# Mutational analysis of a minibinder against a glycosyl transferase family 28 domain

The target is a glycosyl transferase family 28 C-terminal domain-containing protein from Alphaproteobacteria.

Target sequence: MILVTVGTQLPFDRLIRAVDAIAPQFDVPFFAQIGQGAYQPENMRWGATIPPSEFDDMMRDARLIVSHAGTGTFLTARRFGKPVVLFPRRAAFGEHRNDHQMATIGRLADIPGVIGAMDEADLAPALRQGLEQDMPAVSEDSDQRDAFLHALSDFMQTGKLAKAPS

Starting binder sequence: MLENVLKNLYDYLVTKANGGIEYVDDDEGVDVDEATQDISLSFIRSNLLGSPAAAAAAVVEEAKKIKSKKALKKVMKKFLKVLKKLFGQ

A model of the two together, with the target as the first chain:
């Protein structure tokens, strides 16, 4: 399943329309959380919200997440080990106050499992690429947390970052 | 743990990194939410593509760009929430 999400607070009809238009090209089912959006997809199952009791199962069943370019969206996809296509809200379309989501894509796009789609025409290739992703294991966070905290503590003791030459 | 280390980092940066006097008390022109996103993205990127030491360096470098004590305190509190989500705390 490809899960398309826009959150519950802001509409993102441009994303939903564009994914709906390309959905017939794929041999996988789509589900779209349209939130406050007015456009009702013709080629996808959809709902305004995802019930909290169903959310974890839908995320586990998803092969790919397609969403707006928010930090929260990225963290959620990563928590479930899912590849994600990020499509930015744009100020020019009245979708956001500024274009900060474009900058977010630029910072995340070279992370494995993250694919940026800057325009509607990028979505079909981005979805194909996302369906081919191998996702690494995500359960190394306790060792990485401790090492990160030790590096910060060492900096505070020495005044120097323990930055490796590499 | 996370909370104490980030609080100590805030105190360190405010008192030691700039001599303790050059920091501006106002949050002059600082968008706290955007600064929080910038530090969070730098951490995430360095932690995933590099090492925990690179991630610590990225956090310190982003935090130094915030020249307001008030803004830095707010950013550290919000960044703590991001880290708790990421590390499952």
């Amino acid at each position: 399943m490809i899960l398309v999400t826009v959150g519950t607070q802001l509409p993102f009809d441009r994303l939903i329309r564009a994914v709906d238009a390309i959905a017939p090209q794929f041999d996988v089912p789509f589900f779209a959380q349209i939130g406050q959006g007015a456009y009702q997809p013709e080629n996808m199952r959809w709902g305004a919200t995802i019930p909290p009791s169903e959310f974890d199962d839908m995320m586990r069943d998803a092969r790919l997440i397609v969403s707006h370019a928010g930090t929260g969206t990225f963290l959620t996809a990563r928590r479930f080990g899912k590849p994600v296509v990020l499509f930015p809200r744009r100020a020019a379309f009245g979708e956001h106050r500024n274009d900060h989501q474009m900058a977010t894509i630029g910072r995340l796009a070279d992370i494995p499992g993250v694919i940026g789609a800057m325009d509607e025409a990028d979505l079909a290739p981005a979805l194909r690429q996302g369906l081919e992703q191998d996702m690494p294991a995500v359960s190394e966070d306790s060792d990485q947390r401790d090492a990160f905290l030790h590096a910060l503590s060492d900096f505070m003791q020495t005044g120097k970052l323990a930055k490796a030459p590499s | 743990m996370l909370e104490n280390v980030l609080k100590n980092l805030y105190d360190y940066l405010v008192t030691k990194a700039n001599g303790g006097i050059e920091y501006v008390d106002d949050d002059e022109g600082v968008d706290v939410d955007e600064a929080t996103q910038d530090i969070s993205l730098s951490f995430i990127r360095s932690n995933l593509l590099g090492s925990p030491a690179a991630a610590a360096a990225a956090v310190v470098e982003e935090a130094k760009k915030i020249k307001s004590k008030k803004a830095l305190k707010k950013v550290m509190k919000k960044f703590l929430k991001v880290l708790k989500k990421l590390f499952g705390q």

All structures and binding outcomes here are computed predictions, with no experimental measurements behind them.

## 1. N8->T/L49->T

Binder N8, in helix 1, rests against target M156, and binder L49, in helix 2, against target I111. With N8->T/L49->T in place, predicted binding is weaker than for the starting design, which remains the reference. The complex cannot be modelled reliably, so the new contacts are unknown, and neither mutation can be blamed alone.

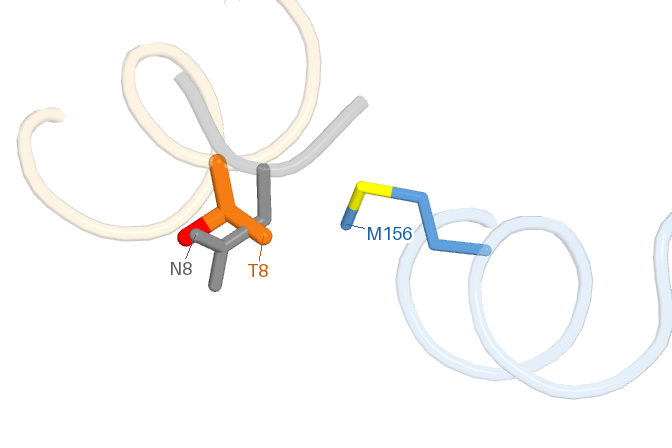
N8->T beside target M156, with the old side chain in gray, the new one in orange and the target in blue. Throughout, dashed lines are the polar contacts of just the one model drawn; the discussion ignores those that don't recur across predictions.

## 2. L9->Y

Binder L9, in helix 1, lies against target F155 and M156. The L9->Y form is predicted to perform far worse than the reference. Its placement on the target is uncertain, but a larger ring with a polar hydroxyl may not fit the hydrophobic space that leucine fills.

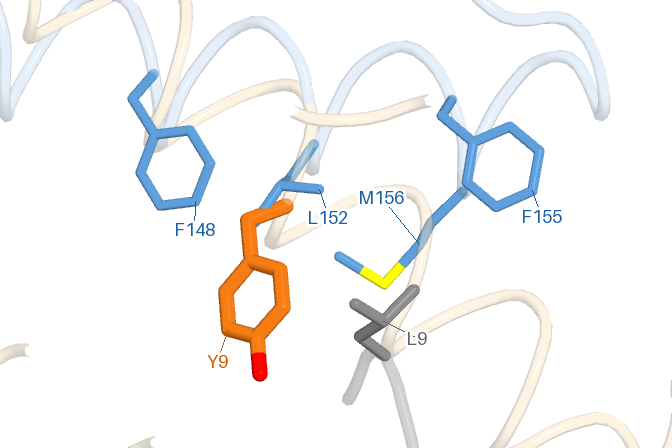
L9->Y laid onto the earlier design's pose, with target F148, L152, F155 and M156.

## 3. N47->Y

Binder N47, in helix 2, only grazes target Q144. With N47->Y, the binder is expected to grip the target far better, and this design becomes the reference.

The tyrosine lies against target Q144, R145 and F148. It hydrogen-bonds to Q144 through its own backbone, and also bonds to the backbone of R145. Elsewhere, binder L48 gains contact with target F74, and binder F87 with target F148. The ring probably fills space along the target helix that the short asparagine leaves empty.

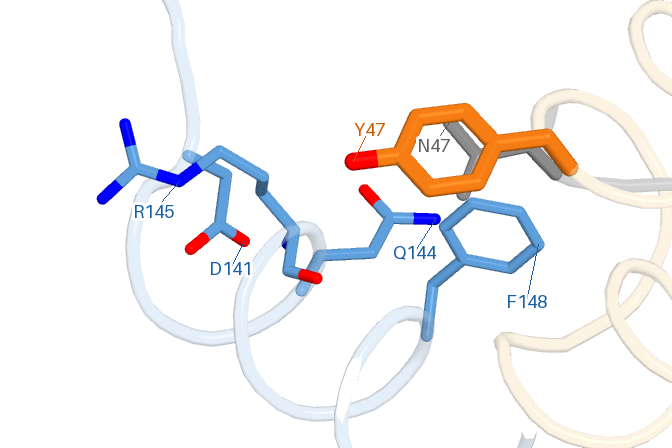
N47->Y with target D141, Q144, R145 and F148.

## 4. A57->Q

Binder A57, in helix 3, makes marginal contact with target L161. Under A57->Q, the modelled interaction is essentially unaffected, and the mutation is not kept. Glutamine meets L161 more fully, but a polar side chain may gain little from lying against a leucine.

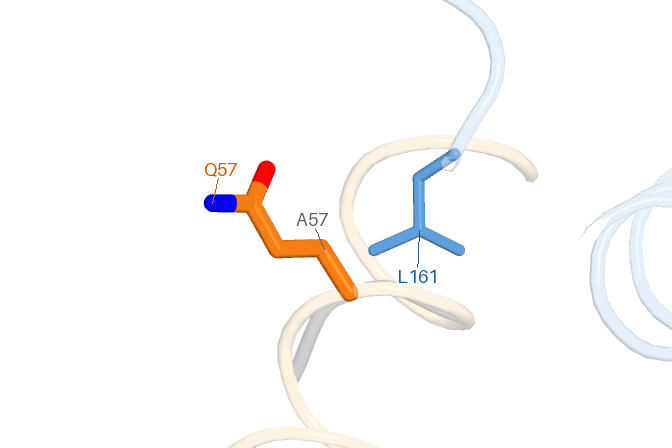
A57->Q beside target L161.

## 5. I44->S

Binder I44, in helix 2, sits against target F74. Under I44->S, predicted affinity drops sharply relative to the reference.

Serine touches target F74 and L75, and binder D38 gains a hydrogen bond to target H100. However, binder L2, R45 and L49 lose their packing against target L149, R107 and I111, respectively. A small polar side chain probably covers this hydrophobic patch poorly, even while remaining in contact with it.

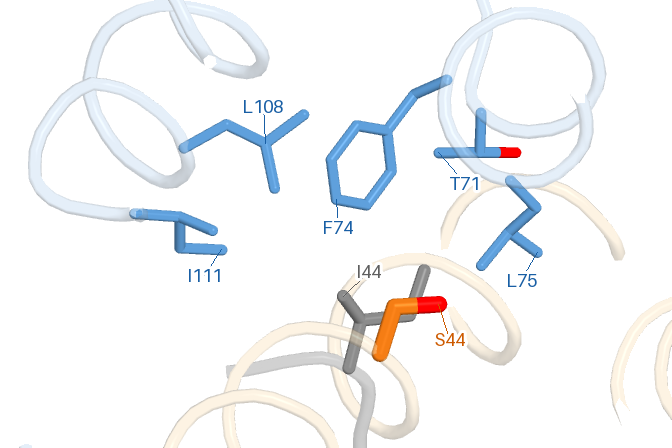
I44->S with target T71, F74, L75, L108 and I111.

## 6. L41->D

Binder L41, in helix 2, contacts target T104, R107 and L108. With L41->D in place, computed binding is stronger than for the reference, and the mutation is carried forward alongside N47->Y.

Aspartate hydrogen-bonds to target T71 and T104 while staying against T104 and R107. Binder D38 gains a hydrogen bond to target H100, and binder I44 and R45 settle against target L108 and D110, respectively. The site appears to suit a carboxylate, which can accept hydrogen bonds from threonine hydroxyls and has a positive arginine nearby.

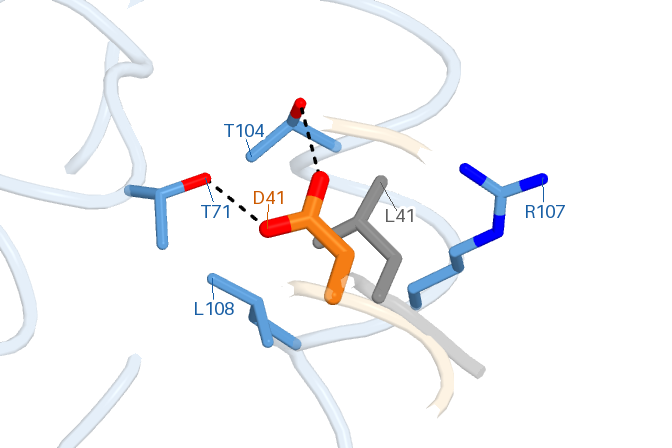
L41->D with target T71, T104, R107 and L108.

## 7. L13->R

Binder L13, in helix 1, touches target F155. The L13->R form is predicted to perform far worse than the reference. Arginine finds no lasting partner on the target, and binder V5 and L9 lose contact with target L149 and F155, respectively. A charge beside the hydrophobic face of helix 1 may disturb how that helix sits.

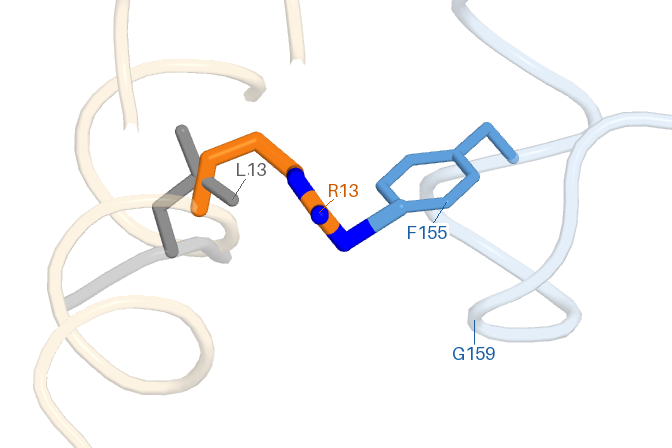
L13->R near target F155 and G159.

## 8. R45->D/S51->Y

Binder R45, in helix 2, lies against target R107 and D110, with a hydrogen bond to the R107 backbone and a salt bridge to D110. Binder S51, in a loop, has no persistent target contact. With R45->D/S51->Y, the binder is expected to grip the target far worse than the reference does.

The new aspartate forms a salt bridge with target R107, while the tyrosine stays unengaged. Binder Q37 and S40 reach target T71, but binder D38 loses its salt bridge to R107, and binder D41 and I44 lose packing against target T104 and L108. Giving up D110 and competing for R107 is a plausible cause, although the two mutations are not separated.

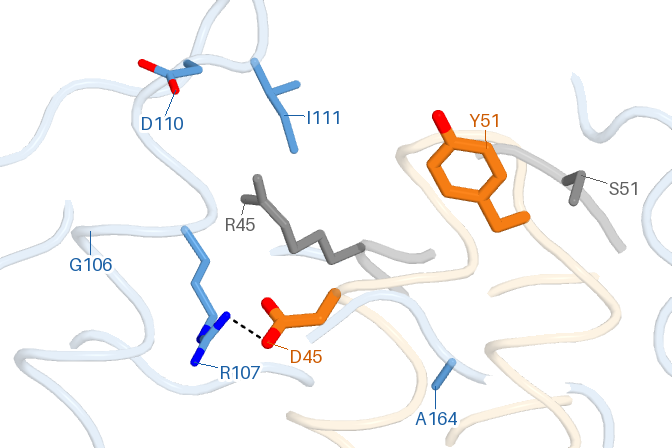
R45->D/S51->Y with target G106, R107, D110, I111 and A164.

## 9. L13->V

Binder L13, which contacts target F155 in the reference, is now shortened to valine. Under L13->V, the predicted interaction is about the same, and leucine is retained.

Valine makes no consistent target contact, and binder L9, P52 and L83 lose contact with target F155, Q144 and F148, respectively. Touching F155 from position 13 thus seems dispensable, suggesting that the penalty in design 7 comes from arginine's charge or length.

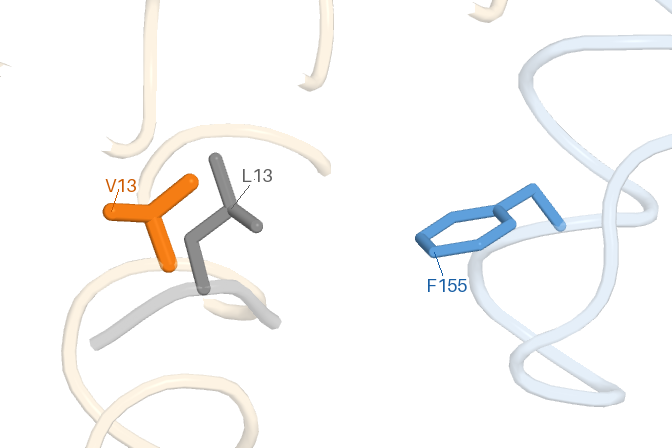
L13->V near target F155.

## 10. F87->D

Binder F87, in helix 4, rests against target R145 and F148. Under F87->D, computed affinity goes down relative to the reference.

Aspartate forms a salt bridge with R145 but no longer reaches F148. Binder L2, Q37 and D41 add contacts with target R145, A69 and L108, respectively. These gains apparently do not repay the lost aromatic packing, perhaps because a charged group must shed water to pair.

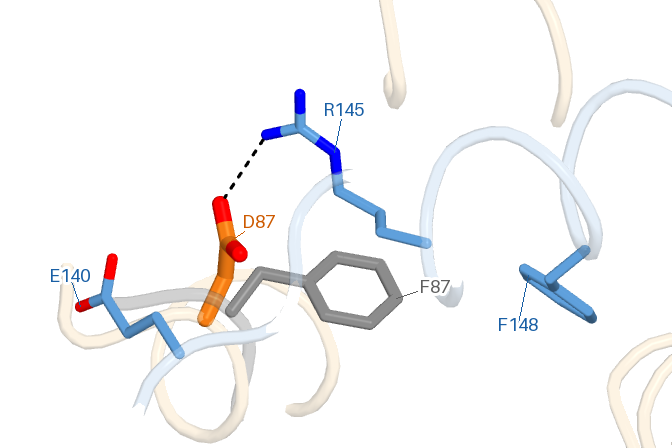
F87->D with target E140, R145 and F148.

## 11. P52->V

Binder P52 begins helix 3 and contacts target Q144, A147 and F148. With P52->V in place, predicted binding is far weaker than for the reference.

Valine keeps the same partners. Binder D33 gains a salt bridge with target R97, while binder L9 and L49 lose contact with target F155 and D110. These shifts do not readily explain so large a drop; proline's rigid backbone may help position the start of the helix.

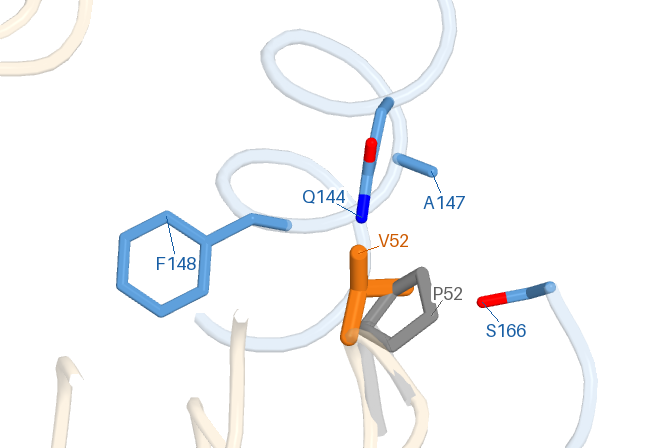
P52->V with target Q144, A147, F148 and S166.

## 12. Y12->F

Binder Y12, in helix 1, lies against target F155 and M156. The Y12->F form is predicted to perform on a par with the reference and is not adopted. Phenylalanine preserves this packing, and binder Q37 gains a hydrogen bond to the backbone of target A69. The tyrosine hydroxyl seems to contribute little.

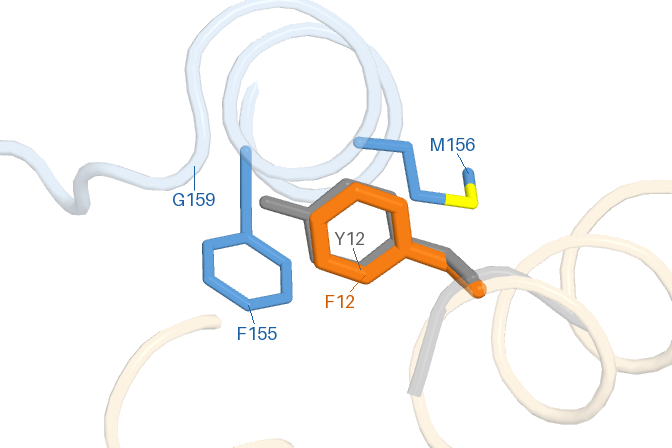
Y12->F with target F155, M156 and G159.

## 13. P52->M

Binder P52, set against target Q144, A147 and F148, is here replaced by flexible methionine. With P52->M, the modelled grip on the target is far worse than that of the reference.

Methionine retains these neighbours, and binder L49 again loses contact with target D110. Similar results for a branched and a flexible side chain support a role for proline's compact ring or backbone geometry.

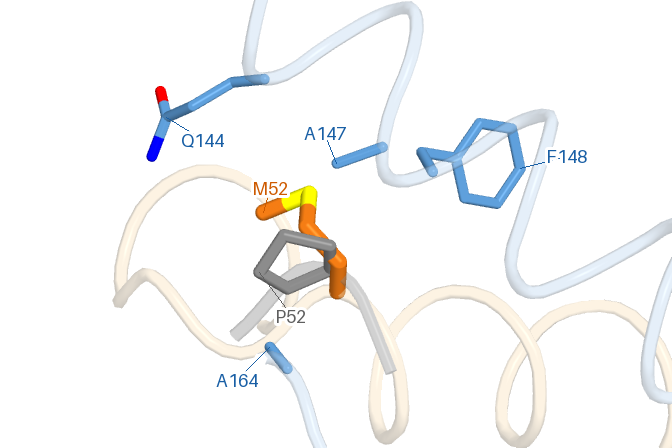
P52->M with target Q144, A147, F148 and A164.

## 14. Q37->E/K85->E

Binder Q37, in helix 2, touches target H100, and binder K85, in helix 4, touches target L75. Under Q37->E/K85->E, interaction with the target is predicted to be favoured, and both mutations enter the reference.

Each glutamate keeps the earlier packing. Binder E37 adds a hydrogen bond to target H100, and binder E85 a salt bridge to target R79, where lysine may have been repelled. Better polar complementarity is the likely reason, though each mutation's share is unknown.

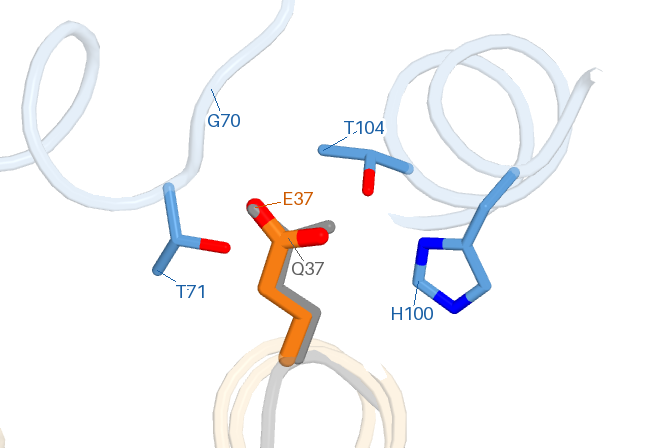
Q37->E with target G70, T71, H100 and T104.

## 15. F43->W/R45->H

In helix 2, binder F43 contacts target F148, while binder R45 pairs with target D110 and the backbone of target R107. Under F43->W/R45->H, predicted affinity falls far below that of the reference.

Tryptophan still meets F148, but histidine only brushes R107 and D110. Binder L9 loses contact with target F155 and M156, and binder E37 loses its hydrogen bond to target H100. Histidine, shorter and mostly neutral, probably cannot stand in for arginine, although tryptophan's bulk may also contribute.

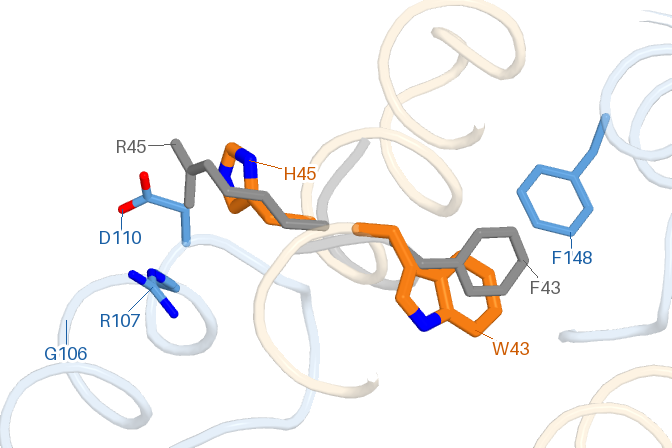
F43->W/R45->H with target G106, R107, D110 and F148.

## 16. L13->F

In the current reference, binder L13 has only a glancing contact with target F155. With L13->F in place, computed binding is about the same, and the reference stands. Phenylalanine sits more fully against F155, again suggesting that this contact matters little.

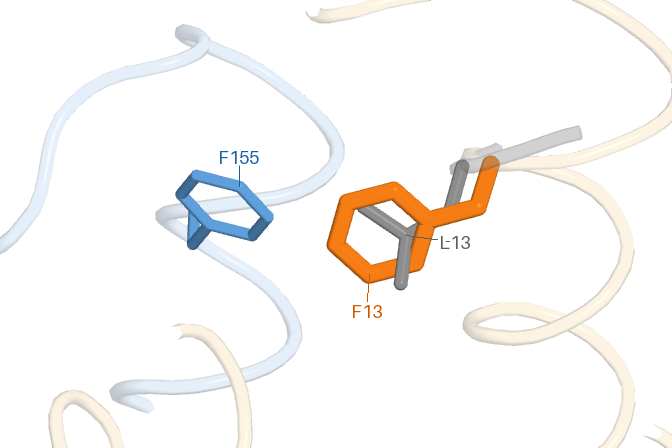
L13->F beside target F155.

## Final design and target preferences

The best design carries Q37->E/L41->D/N47->Y/K85->E. It is predicted to bind far better than the starting design, and its interface is modelled with confidence.

Final binder sequence: MLENVLKNLYDYLVTKANGGIEYVDDDEGVDVDEATEDISDSFIRSYLLGSPAAAAAAVVEEAKKIKSKKALKKVMKKFLKVLKELFGQ

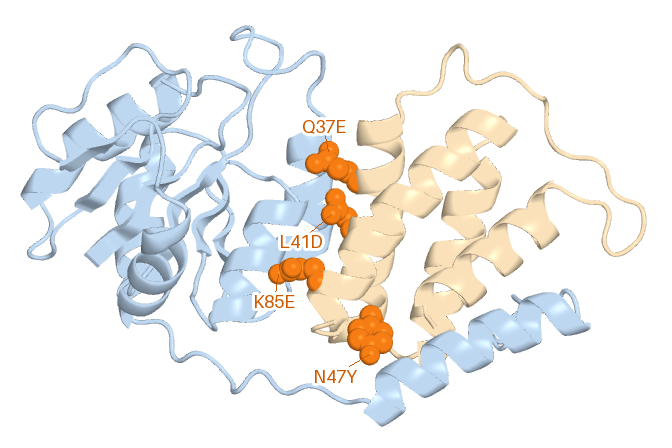
The final complex, with the target in pale blue, the binder in pale orange and side chains that differ from the start as orange spheres.

The predictions favor hydrophobic coverage of the target helix from Q144 to M156. Tyrosine at binder position 47 gives the largest single gain and joins binder F43, P52 and F87 around target F148. Further along, binder L9 and an aromatic ring at position 12 cover target F155 and M156. A separate patch at target F74 and L75 favors a hydrophobic side chain such as isoleucine at binder position 44.

The polar surface favors matched partners, most clearly aspartate at binder position 41 for target T71 and T104. Paired mutations also support glutamates at binder positions 37 and 85 for target H100 and R79, and arginine at 45 for target D110.

On the binder, valine or phenylalanine at 13 and glutamine at 57 make little predicted difference. The predictions argue against tyrosine at 9, arginine at 13, serine at 44, aspartate at 87, replacing P52 and, less certainly, replacing R45.